# Designing a minibinder for ribulose-5-phosphate 4-epimerase

The target is ribulose-5-phosphate 4-epimerase from Gammaproteobacteria, possibly a single domain of it.

Target sequence: MTEQQLREEMVQIGASLFSRGYATGSAGNLSLLLPDGNLLATPTGACLGELQAQRLSVVTLQGEWISGDKPSKEVTFHRAVYLHNPACKAIVTCTATI

Starting binder sequence: MTIVLYGEVKDWEKALEILDKYYDKIIEDAKNGEYYEGVEIEFDGKKVYIFLDEDGETINIYIKN

Folding the sequences together gives this model.
Amino acid sequence: MTEQQLREEMVQIGASLFSRGYATGSAGNLSLLLPDGNLLATPTGACLGELQAQRLSVVTLQGEWISGDKPSKEVTFHRAVYLHNPACKAIVTCTATI
Amino acid sequence: MTIVLYGEVKDWEKALEILDKYYDKIIEDAKNGEYYEGVEIEFDGKKVYIFLDEDGETINIYIKN
């Protein structure tokens, strides 16, 4: 998939999580691996139901913020998962309600 | 508690159905310590592993081909 297609997919995944009720307010975060090996990640404080494809964060696997809005703090955890699981291409984090 | 859903996924709408089916059950079972050694289930023809992190606050749902 192209980077643009992955950006649109992240927006769709976020909207789906929000509509299902698994993400509320600014809770939850996502990341996807890009073709160049960098991460596409949801920004800190973003509402998953209102993601904007062009504002998504790009971060290296070494933790460098390259572009977009400031990445979610959970990106550190996501980077570790990708490094230990080569087949993993996406991570969804959500917070349980009550 | 935090739920992390990840792994070898091609169709995320189908993968999110794991939450629709198991969300309440998984949270209750985690509070009762049921995932101490992990559990394997099958969903959409794939193996799905459910386990707690050492902090007891993060539930991992890993999808493997």

All structures and binding outcomes here are computational estimates, and none has been measured.

## The binder's first helix

How does L19F change the starting binder's affinity for the target?

Result: It is predicted to raise it, and this design becomes the parent, the best so far and the basis for further substitutions. Helix residue 19 still packs against target Tyr22, though its backbone hydrogen bond there goes. Binder Glu8 and Asp20 gain packing on target Lys89 and Arg20, which may contribute.

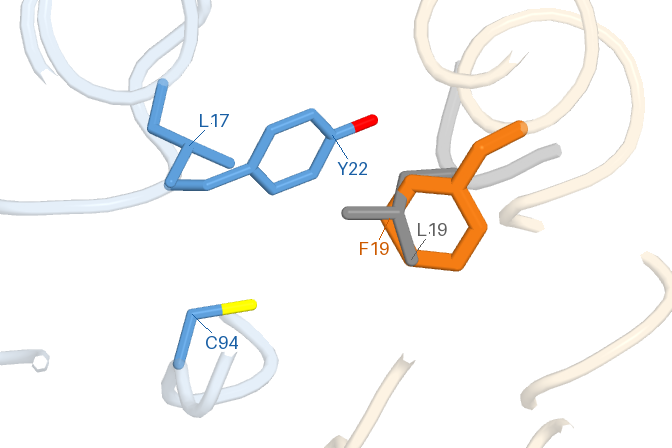
L19F near target Leu17, Tyr22 and Cys94, with the old side chain gray, the new one orange and target residues blue. Here and below, any dashes link polar atoms that lie close in one sampled model; the discussion ignores those that don't recur across predictions.

Could you tell me whether Y23E improves affinity?

Result: No, predicted affinity drops sharply. Binder Tyr23 packs against target Tyr22 and Ala96 and hydrogen-bonds to Thr97; the glutamate only hydrogen-bonds to Tyr22. The pose shifts, breaking the backbone bond from binder Ile3 to target Cys94. In this parent, the ring seems to help hold the binder in place.

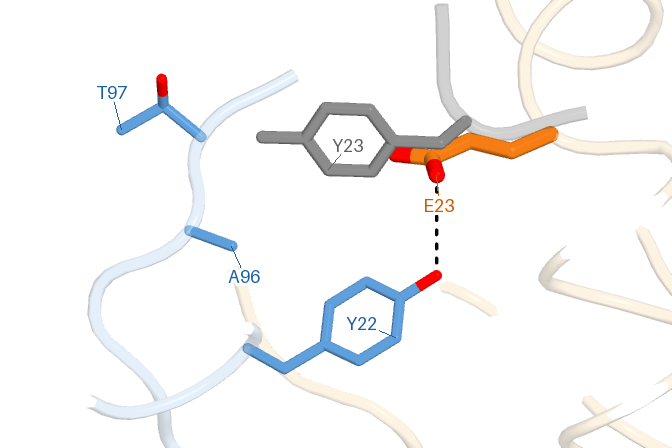
Y23E with target Tyr22, Ala96 and Thr97.

Does V9I disrupt association with the target?

Result: Yes, modelled association suffers. Neither side chain makes steady target contact from this helix position. Binder Tyr23 loses its hold on target Ala96 and the Thr97 backbone, but the contacts do not explain this distant effect.

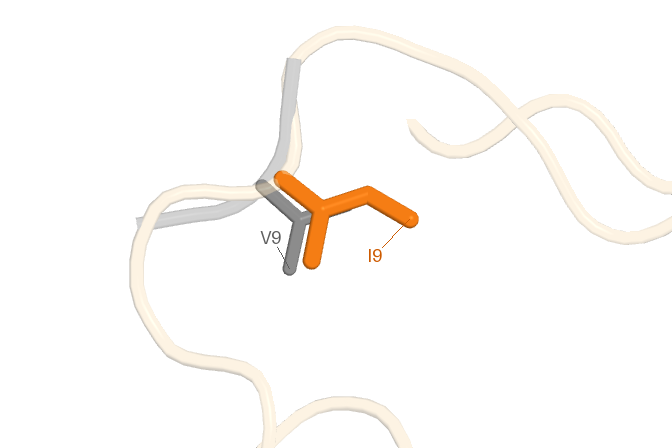
V9I, with no target residue close enough to be drawn.

## The first strand and the helix beside it

Does L5D make the association less stable?

Result: Yes, it is predicted to be far less stable, and no reliable pose emerges. Binder Leu5, in the first strand, pairs backbone to backbone with target Val92. Aspartate is a poor strand former, and its charge is probably costly so near a hydrophobic residue.

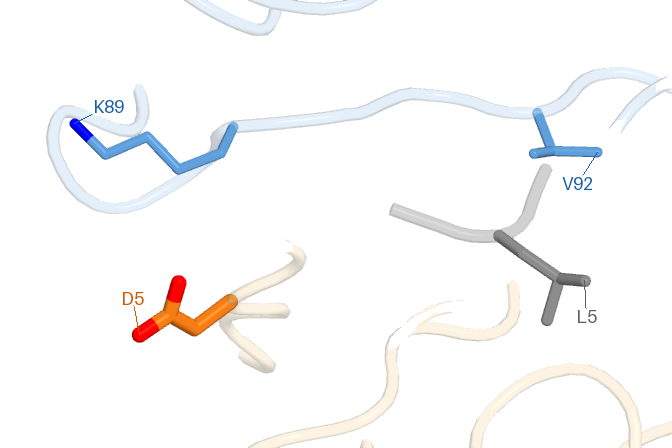
L5D, laid onto the parent's pose, with target Lys89 and Val92.

If a design with M1L, L16N, F19I and Y23F were built, would it beat the parent?

Result: Probably not; it is expected to fall far short. At the binder's tip, Leu1 lacks methionine's backbone bond to target Ala96. In the helix, Asn16 trades packing on target Leu17 for a hydrogen bond to Ser16, and Ile19 only grazes target Tyr22. Binder Phe23, with no hydroxyl, loses the bonds to target Thr97. The blame cannot be assigned to any one substitution.

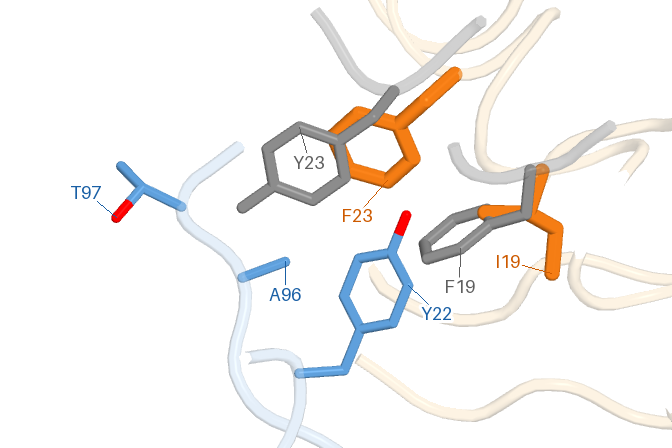
Y23F and F19I with target Tyr22, Ala96 and Thr97.

How do T2Q, Y6E, Y23K and Y62I together change affinity?

Result: They are predicted to lower it greatly, and the pose shifts. Binder Glu6 leaves the hydrophobic patch of target Val81, Cys88 and Ile91 for Asn85 and Ala87. Binder Lys23 only hydrogen-bonds to target Tyr22. Binder Gln2 reaches target Ile91, while Ile62, in the fourth strand, loses an already faint contact. Removing two well-packed rings is a plausible cause, though neither change is isolated.

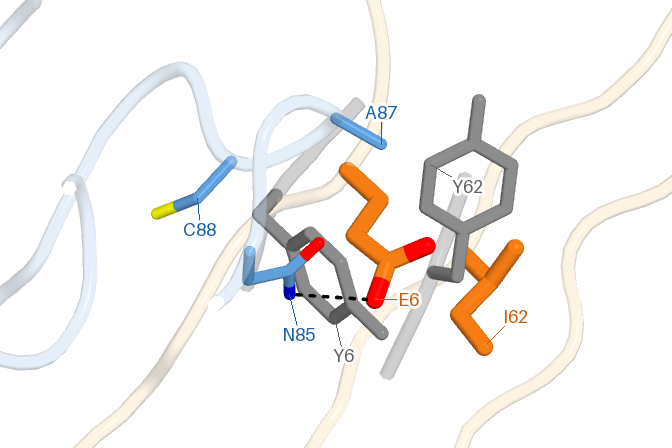
Y6E and Y62I with target Asn85, Ala87 and Cys88, the old binder laid onto the new pose.

Can you say whether K31E improves affinity?

Result: No, computed affinity falls steeply. Binder Lys31, in the helix, merely brushes target Ile98, and glutamate makes no steady contact. Yet the pose moves, and binder Met1 replaces Ile3 in pairing with target Cys94. So faint an original contact does not explain why the charge reversal does this.

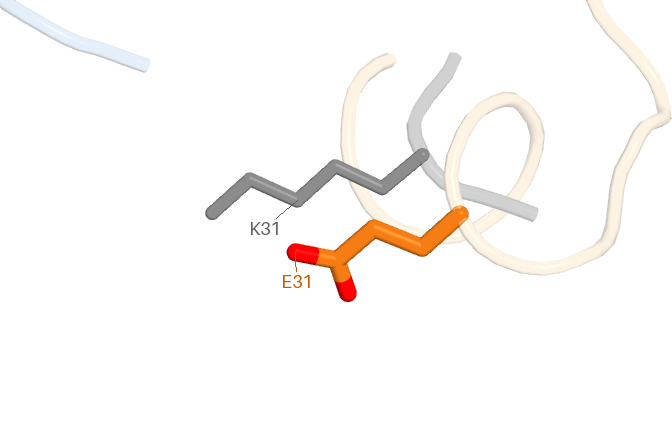
K31E, with the old binder laid onto the new pose and no target residue near enough to be drawn.

Do G7M, V9I, L16F and F19L together disrupt association?

Result: No, association is predicted to be promoted, and all four carry forward into a new parent. Binder Met7 keeps glycine's backbone bonds to target Lys89 and Ala90 and adds packing on Ala90 and Val92. Binder Ile9 now meets target Leu32 and Lys89. Binder Phe16 extends leucine's contacts with target Leu17 and Arg20 to Ile13, Ser16 and Val92. The restored binder Leu19 regains its backbone bond to target Tyr22.

Fuller hydrophobic packing between strand, helix and target is the likely benefit. No single substitution can take the credit, and V9I alone was unfavorable.

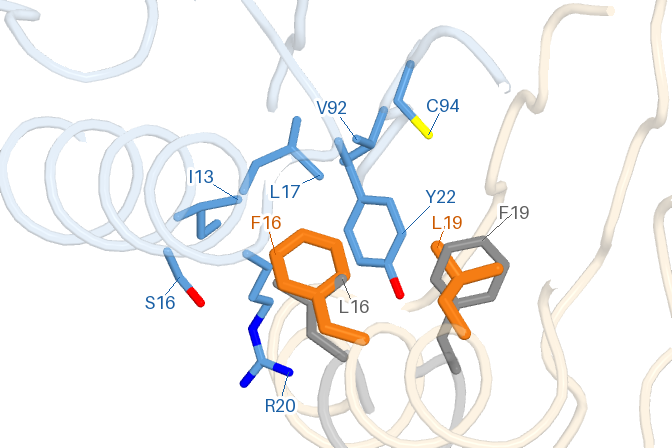
L16F and F19L with target Ile13, Ser16, Leu17, Arg20, Tyr22, Val92 and Cys94.

## Side chains along the paired strand

Does L5T make the association less stable?

Result: Yes, much less stable in the model. Binder Leu5 both pairs with and packs against target Val92, whereas threonine bonds to target Lys89 and Ala90. Binder Met1 likewise moves from target Ala96 to Cys94, suggesting that the strand slips by two residues. Threonine suits strands, so the missing hydrophobic bulk may be the problem.

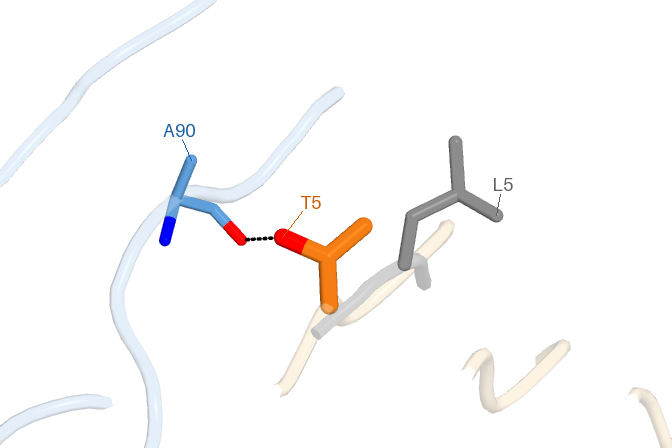
L5T with target Ala90, the old binder laid onto the new pose.

Would a V4F design outdo the parent at binding?

Result: Probably not; it is predicted to trail far behind. Binder Val4 packs against target Phe77 and Thr93. The ring keeps Thr93 but trades Phe77 for His78, Val81 and Ile91, while binder Met7 loses its packing on target Val92. Despite its wider reach, phenylalanine may be too bulky to let the strand sit well.

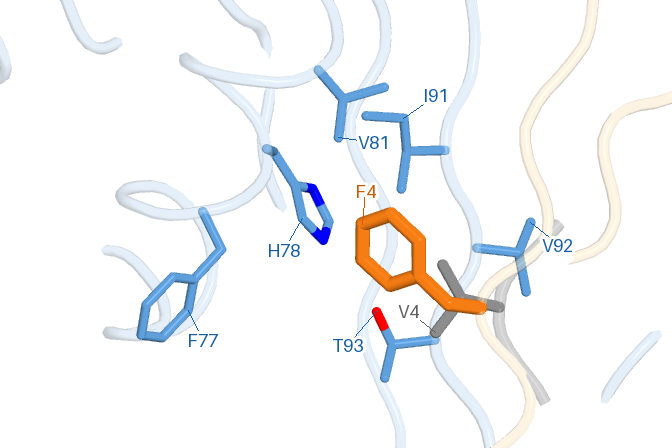
V4F with target Phe77, His78, Val81, Ile91, Val92 and Thr93.

What does Y6F do to affinity?

Result: Predicted affinity is about unchanged, so the parent keeps Tyr6. Either ring packs against target Phe77, Val81, Cys88 and Ile91. This hydrophobic patch apparently has little use for the hydroxyl.

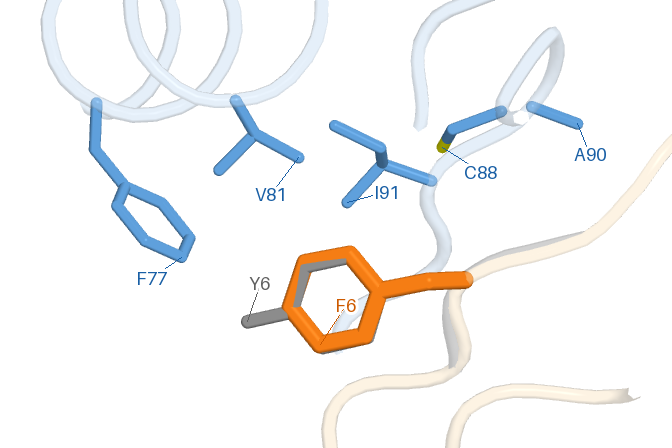
Y6F with target Phe77, Val81, Cys88, Ala90 and Ile91.

Could you tell me whether M7F improves affinity?

Result: No, modelled affinity drops sharply. Binder residue 7 keeps its backbone bonds and its packing on target Ala90 and Val92. However, binder Val4 and Leu5 lose packing on target Thr93 and Val92, respectively. A rigid ring may crowd a space to which flexible methionine can adapt.

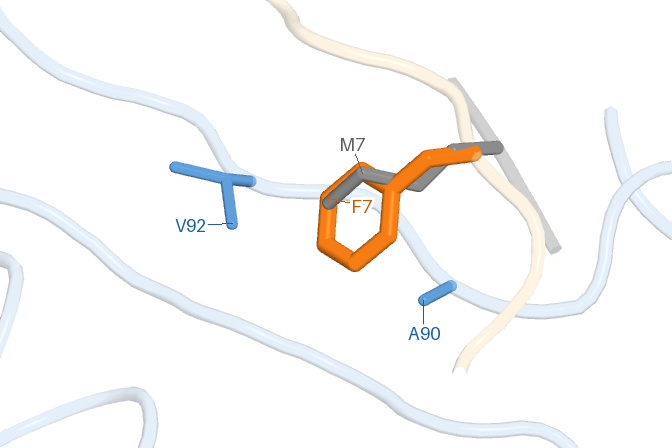
M7F with target Ala90 and Val92.

Does L5W disrupt association?

Result: Yes, severely, according to the prediction. Binder Trp5 keeps the backbone bond to target Val92 but not leucine's packing. Binder Phe16 also loses Val92, and binder Ile3 stops packing on target Cys94. Taken with aspartate and threonine, this suggests that position 5 needs a hydrophobic side chain of moderate size.

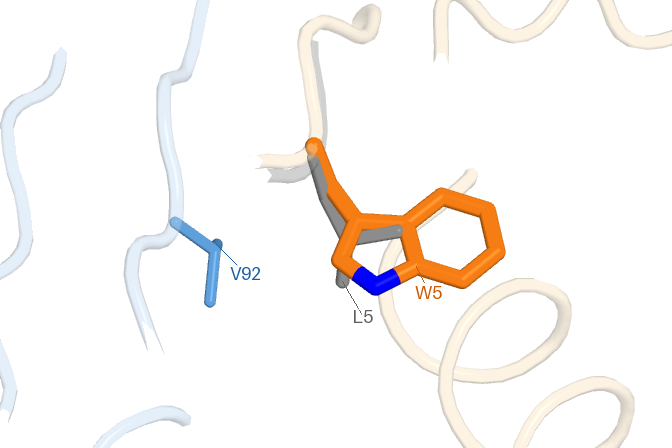
L5W with target Val92.

## Where strand and helix meet the target's C-terminal stretch

Do T2Q, M7F, F16L and I27L together make the association less stable?

Result: Yes, computed stability is far lower. Binder Gln2 packs on target Thr93, while binder Phe7 and Leu27 keep their predecessors' contacts, the latter with target Ala96. Binder Leu16 retains target Leu17 and Arg20 but gives up Ile13, Ser16 and Val92. M7F alone was very unfavorable, so the cost of the others remains uncertain.

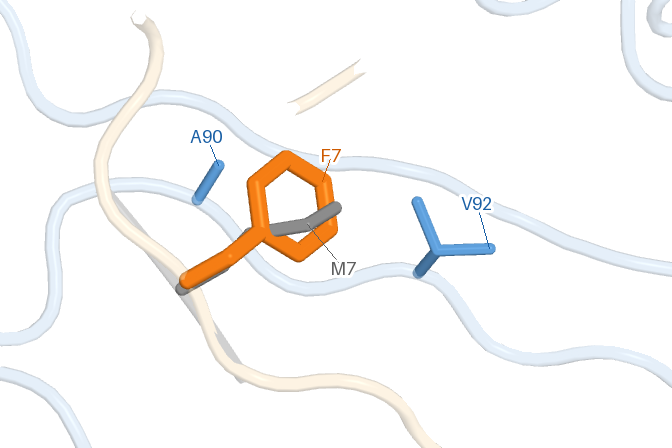
M7F in the combined design, with target Ala90 and Val92.

If T2I were built, would it beat the parent?

Result: Probably not; they are expected to be even, and Thr2 stays. Both side chains only skim target Thr93 and Cys94, so extra hydrophobicity at this strand position seems to have little to act on.

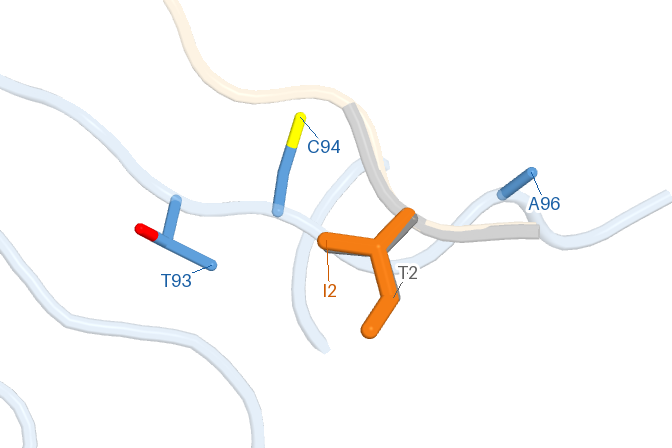
T2I with target Thr93, Cys94 and Ala96.

How does Y23E change affinity in the present parent?

Result: It is predicted to raise it, and the substitution is kept. Binder Glu23 gives up tyrosine's packing on target Tyr22 but keeps Ala96 and the bond to the Thr97 backbone. It also packs on Thr97 and makes a further hydrogen bond to it, an interaction that suits a carboxylate. Binder Asp24 and Ile27 now reach target Ile98.

The same substitution shifted the pose in the earlier parent. Perhaps the added packing around binder residues 7, 9 and 16 now holds the pose without the ring.

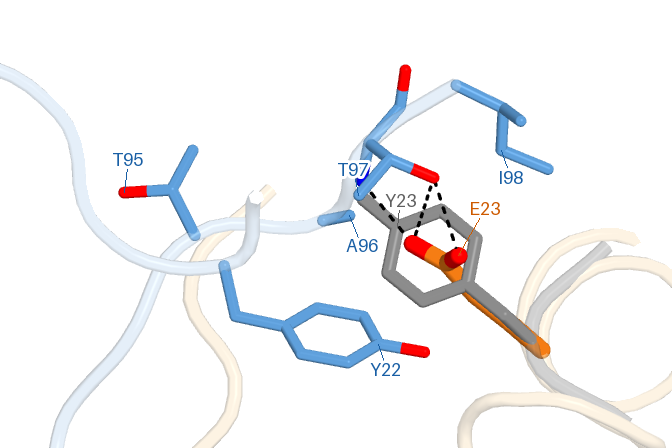
Y23E with target Tyr22, Thr95, Ala96, Thr97 and Ile98.

## What the target favors

The best design overall carries G7M, V9I, L16F and Y23E. It is predicted to bind far better than the starting binder, with a confidently modelled interface.

Final sequence: MTIVLYMEIKDWEKAFEILDKYEDKIIEDAKNGEYYEGVEIEFDGKKVYIFLDEDGETINIYIKN

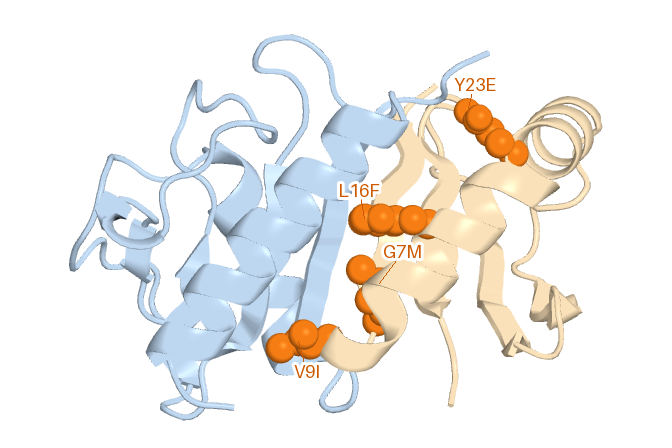
The final complex, with the target pale blue, the binder pale orange and side chains that differ from the start as orange spheres.

The predictions favor a binder strand whose residues 1, 3, 5 and 7 pair with target Ala96, Cys94, Val92 and Lys89/Ala90, respectively. Along it, they prefer compact valine at 4, leucine at 5, an aromatic ring at 6 and flexible methionine at 7. Position 2 accepts threonine or isoleucine.

In the binder helix, the favored combination has Ile9 against target Leu32, Phe16 spanning target Ile13, Leu17 and Val92, and Leu19 against target Tyr22. Binder Trp12 packs on the target's first helix, and binder Asp20 forms a salt bridge with target Arg20, though neither was varied. Position 23 does best with a side chain that hydrogen-bonds to target Thr97: tyrosine in the earlier parent, glutamate in the better-packed one.

The predictions argue against large rings at binder positions 4, 5 and 7, small polar or charged residues at 5, and glutamate at 31. Above all, they disfavor changes that pull the paired strand out of register.